The target is the autoproteolytic subunit of bacterial translesion error-prone DNA polymerase V.

Target sequence: MAVGALACARHRLPLAGEAVPAGFPSPAEEYLERPLDLNEYVAPRPEATFFVRVSGDSMIGAGIHHGDLLVVDRSQEPRPGNVVIALVDGEFTVKRLVREGEGLVLAPENEAYAPIALTPETEFSVWGVVRHVVHRV

Starting nanobody, numbered sequentially along the chain: QVQLQESGGGLVQAGGSLRLSCAASGFTVSGKNMGWYRQAPGKEREFVAAIIILDVTKYADSVKGRFTISRDNAKNTVYLQMNSLKPEDTAVYYCAAKDLIGMRFYTYWGQGTQVTVSS

All structures and effects on binding described here are computed estimates, presumably reasonable but never measured.

The first step was V56W, at a CDR2 valine that rested against target L104. With this substitution, the binder's engagement with the target was predicted to be impaired. No reliable bound arrangement emerged, so excess bulk was only a possible explanation. Valine stayed.

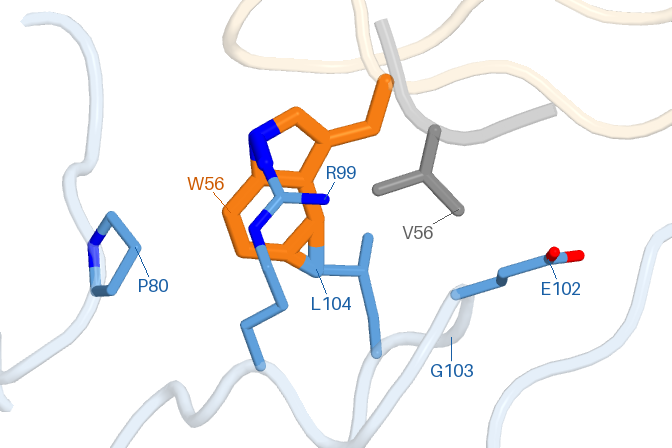
V56W near target G103 and L104, with the old side chain in gray, the new one in orange and target residues in blue. Only one of the repeated predictions is pictured each time, with dashes for its possible hydrogen bonds; a bond that most other predictions lack is treated as absent in the text.

Next, L54Y replaced a CDR2 leucine that lay against target R79, P80 and L104. It appeared detrimental to predicted binding. This variant could not be placed with confidence either, leaving open whether the rigid, polar-tipped ring was a poor fit. Leucine was retained.

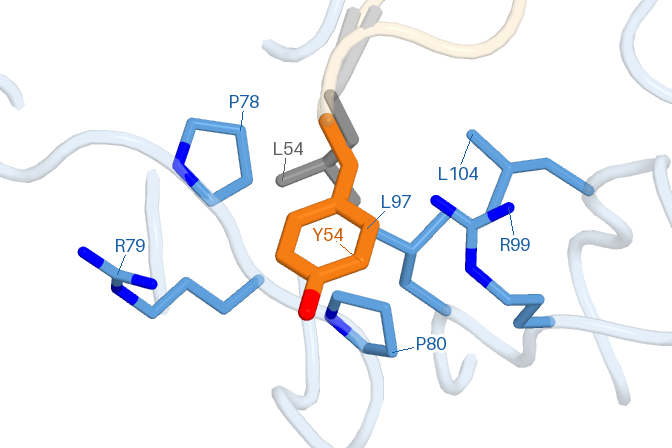
L54Y beside target R79, P80 and L104.

K58F exchanged a CDR2 lysine that touched target P120 and formed a salt bridge with E121. The substitution pushed computed binding upward and entered the working design. The ring lay along target L118, T119 and P120, while binder A50 lost touch with P120 and binder L54 with target L104. Covering this loop with a flat, nonpolar face was probably worth more than a salt bridge competing with water.

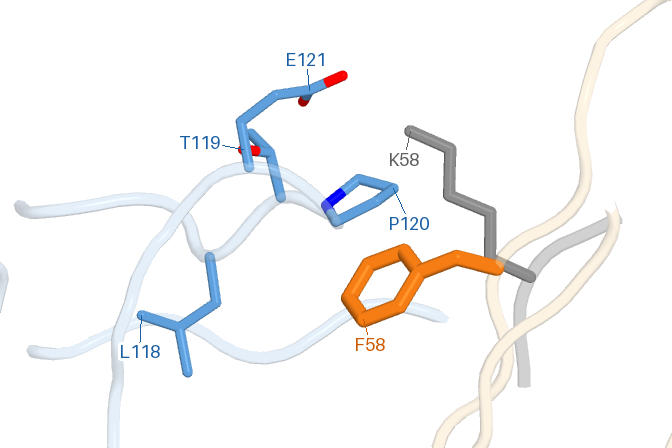
K58F at the target loop from L118 to E121.

F58L then put leucine in place of the ring lying on target L118, T119 and P120. The modelled consequence was roughly preserved binding. Leucine only grazed those residues; binder I52 gained contact with target L104, and binder L54 lost a backbone hydrogen bond to target R99. The gain may have offset the losses. The working design kept phenylalanine.

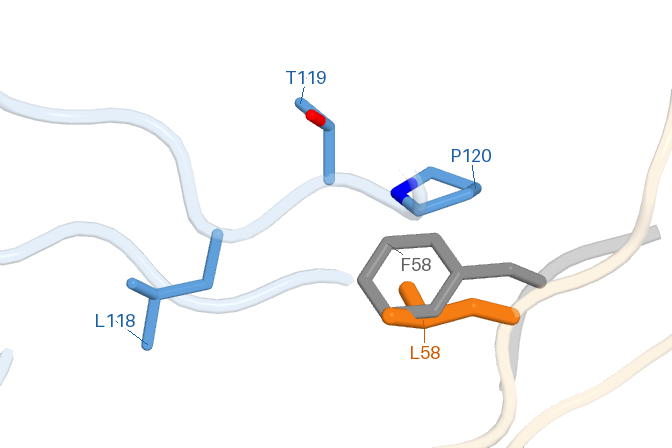
F58L with target L118, T119 and P120.

In CDR1, N33Y replaced an asparagine that was then hydrogen-bonded to the backbone of target F124. The variant was predicted to engage the target about as strongly as the working design did. Tyrosine leaned on target P120 instead, suggesting an even trade of a hydrogen bond for packing. It was not carried forward.

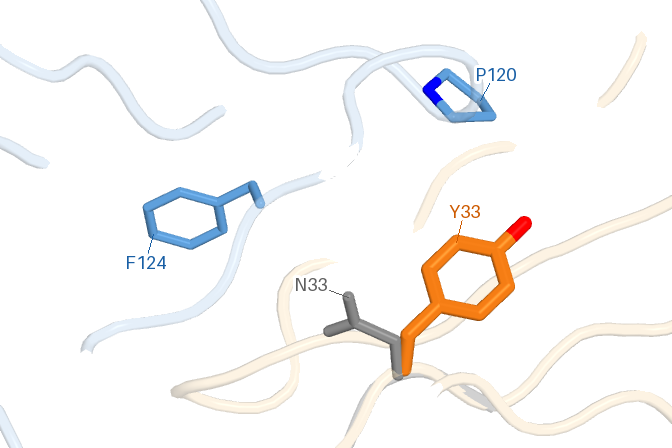
N33Y near target P120 and F124.

T57M changed a CDR2 threonine that just brushed target E102. Carrying it, the binder was expected to attach with much the same firmness. Methionine found no lasting partner, although binder L54 picked up target L97. Position 57 seemed to contribute little, and threonine remained.

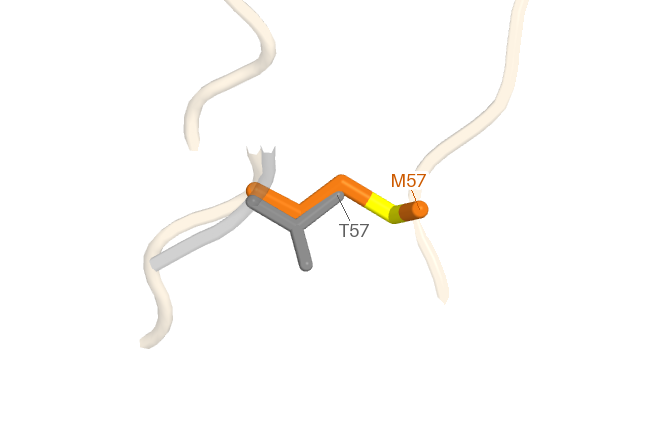
T57M, with no target residue close enough to be drawn.

In CDR3, M103G removed a side chain that lay against target M1 and F92. Once the binder took on this substitution, its predicted engagement was enhanced, and G103 joined the working design. Glycine scarcely reached target L87, but CDR2 settled differently: binder A50, I52 and L54 gained contact with target P120, L118 and L104, respectively. Binder F58 left target L118, and the hydrogen bonds from binder N33 to target F124 and binder L54 to target R99 disappeared. A smaller, more flexible residue may have let the rest of the interface seat better.

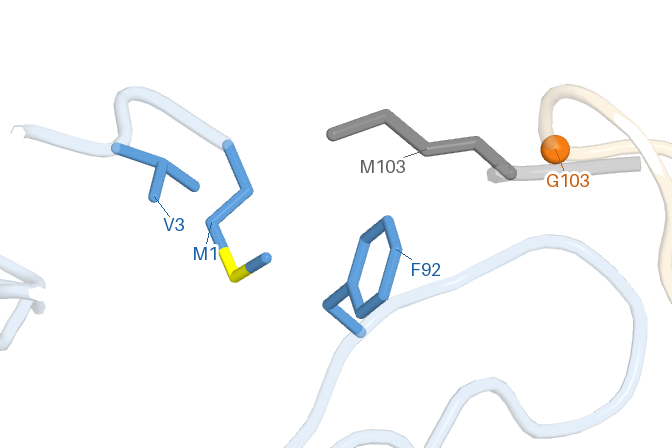
M103G with target M1, V3 and F92.

F58L was tried again in this background, where the phenylalanine covered target T119 and P120. It appeared highly detrimental to modelled binding. Leucine still touched both residues, but binder A50 lost P120, and binder I52 traded target L118 for L104. The reseated interface perhaps depended more on the ring, which was kept. A substitution tolerated in one background need not be tolerated in another.

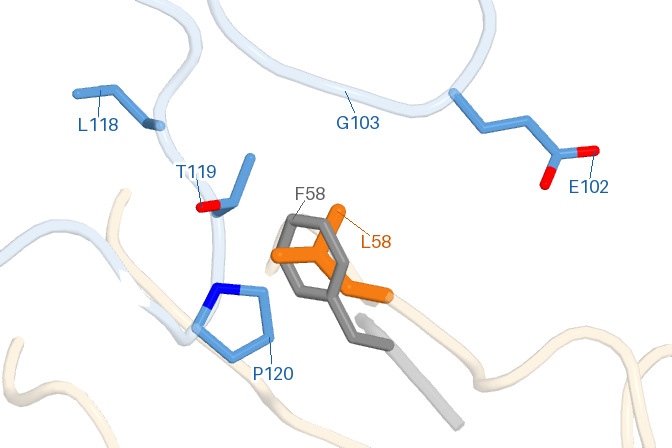
F58L in the G103-bearing binder, near target L118, T119 and P120.

I53L altered a CDR2 isoleucine nestled against target strand residues L97, L104 and F124. It moved predicted binding upward and was adopted. Leucine kept those partners and also reached target P78, while the backbone hydrogen bond from binder L54 to target R99 returned. Since the two side chains are isomers, the likely advantage was shape, with branching farther from the backbone better suiting this hydrophobic patch.

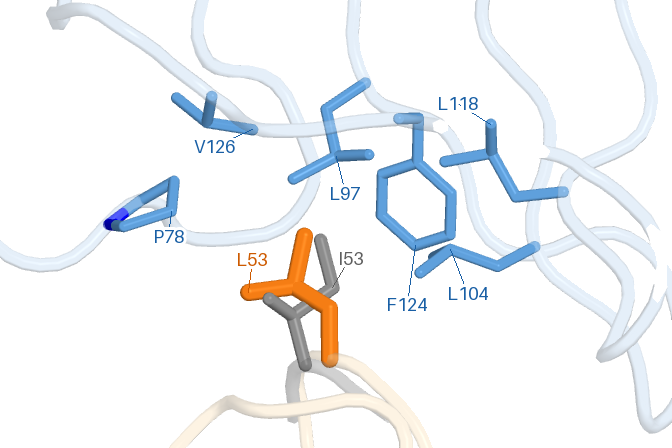
I53L among target P78, L97, L104 and F124.

F58S placed a small, polar residue where the ring met target T119 and P120. The computed consequence was greatly weakened binding. Serine touched only P120. Binder I52 gained contact with T119 and P120, but framework residue F47 lost P120 and binder F105 lost target L87. Serine was presumably too small to cover the loop, and phenylalanine stayed.

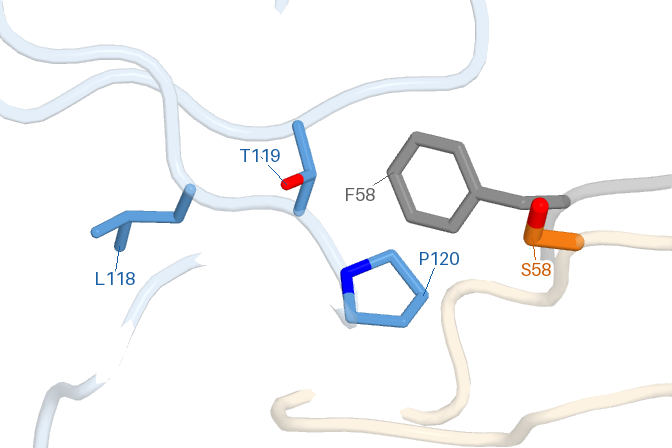
F58S beside target L118, T119 and P120.

F58Y added a hydroxyl to the same ring over target T119 and P120. This variant was predicted to engage the target less strongly than the working design did. Tyrosine kept both contacts and added a hydrogen bond to the backbone of target L118, so the contacts did not explain the decline. Stripping water from the hydroxyl may have cost more than the bond repaid. The substitution was set aside.

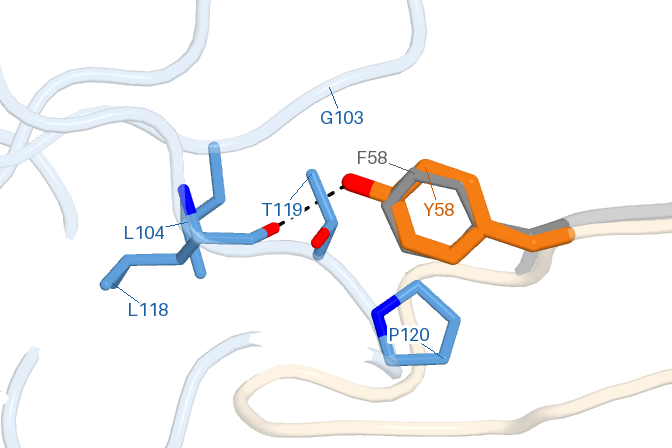
F58Y with target L104, L118, T119 and P120.

I52V shortened a CDR2 isoleucine that spanned target L118 and F124. Carrying valine, the binder was expected to attach far less firmly. Only the F124 contact survived, and binder A50, L53 and L54 lost target P120, L104 and L97, respectively. New interactions elsewhere, including a salt bridge from binder K98 to target E123, apparently could not compensate. The extra carbon probably helped seat the surrounding hydrophobic cluster, and isoleucine was retained.

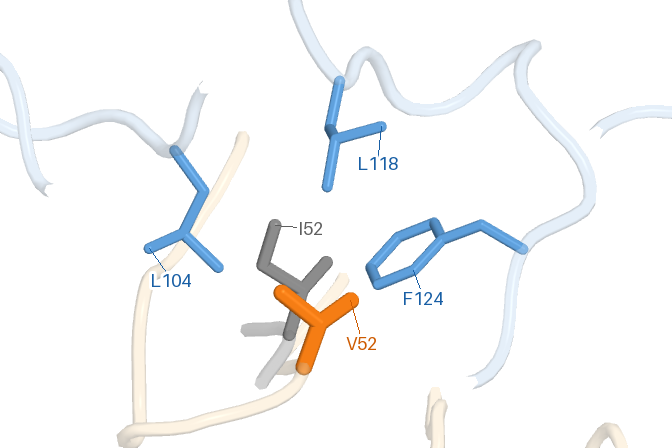
I52V near target L104, L118 and F124.

L100W enlarged a CDR3 leucine that sat against target strand residues L87 and S125. With this substitution, the binder's engagement was predicted to be enhanced, and W100 entered the working design. Tryptophan kept those partners, extended to target D89, G90, E123 and F124, and hydrogen-bonded to the E123 backbone. Binder F105 meanwhile gave up target L87, F124 and S125. The indole likely suited this mixed surface because it combines a broad face with a hydrogen-bond donor.

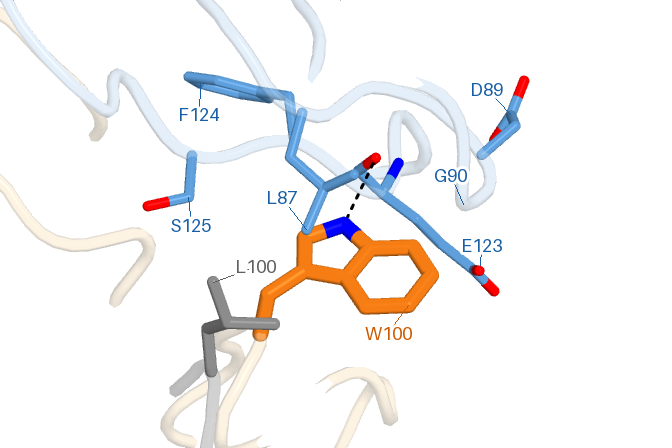
L100W among target L87, D89, G90, E123, F124 and S125.

K98M replaced a CDR3 lysine that donated a hydrogen bond to the backbone of target P120. It appeared detrimental to computed binding. Methionine rested against target E123 but could not supply that bond, and binder N33 also lost its own bond to the P120 backbone. This edge of the loop seemed to need polar partners, and lysine stayed.

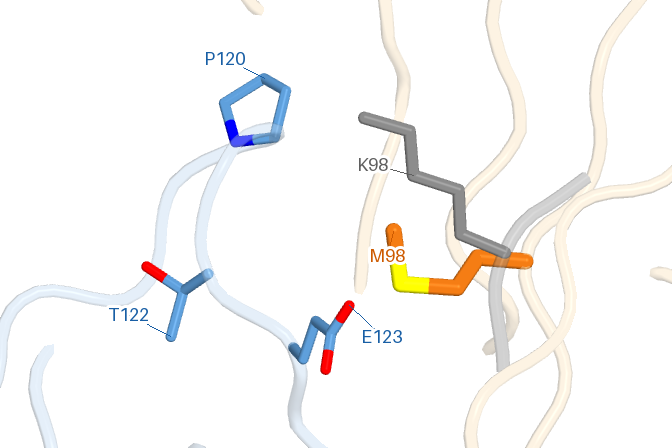
K98M near target P120, T122 and E123.

F105K exchanged a CDR3 phenylalanine that by then lay only against target E123. It drove predicted binding sharply downward and was not kept. Lysine maintained the contact and formed a salt bridge with E123, but binder W100 lost both its contact with target D89 and its hydrogen bond to the E123 backbone. The phenyl ring may have served mainly to brace the tryptophan.

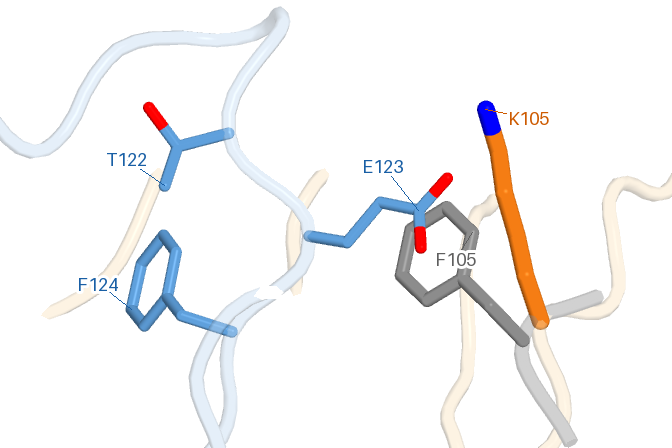
F105K beside target T122, E123 and F124.

The best design overall carried I53L, K58F, L100W and M103G. Its predicted binding was far better than that of the starting nanobody, and its interface was modelled with confidence.

Final sequence: QVQLQESGGGLVQAGGSLRLSCAASGFTVSGKNMGWYRQAPGKEREFVAAIILLDVTFYADSVKGRFTISRDNAKNTVYLQMNSLKPEDTAVYYCAAKDWIGGRFYTYWGQGTQVTVSS

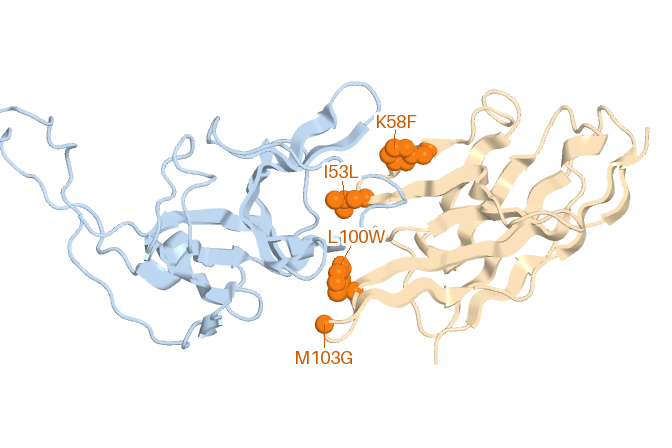
The whole final complex, with the target in pale blue, the binder in pale orange and the side chains that differ from the start as orange spheres.

Against this target, the predictions favor a closely fitted hydrophobic CDR2. Binder I52 spans target L118 and F124, while binder L53, L54 and V56 cover the patch around target P78, P80, L97 and L104. A plain phenyl ring is preferred at binder position 58, over target T119 and P120. In CDR3 they favor tryptophan at 100, spread from target L87 to E123, with phenylalanine at 105 as its probable support and glycine at 103. Hydrogen-bond donors at binder positions 33 and 98 meet the backbone of target P120, although 33 tolerated tyrosine in an earlier background.

The predictions disfavor large aromatics at binder positions 54 and 56, a shorter side chain at 52, a smaller or more polar one at 58, and loss of the donor at 98. They also argue against choosing a residue merely to pair with a target glutamate: at both 58 and 105, phenylalanine was favored over a salt-bridging lysine.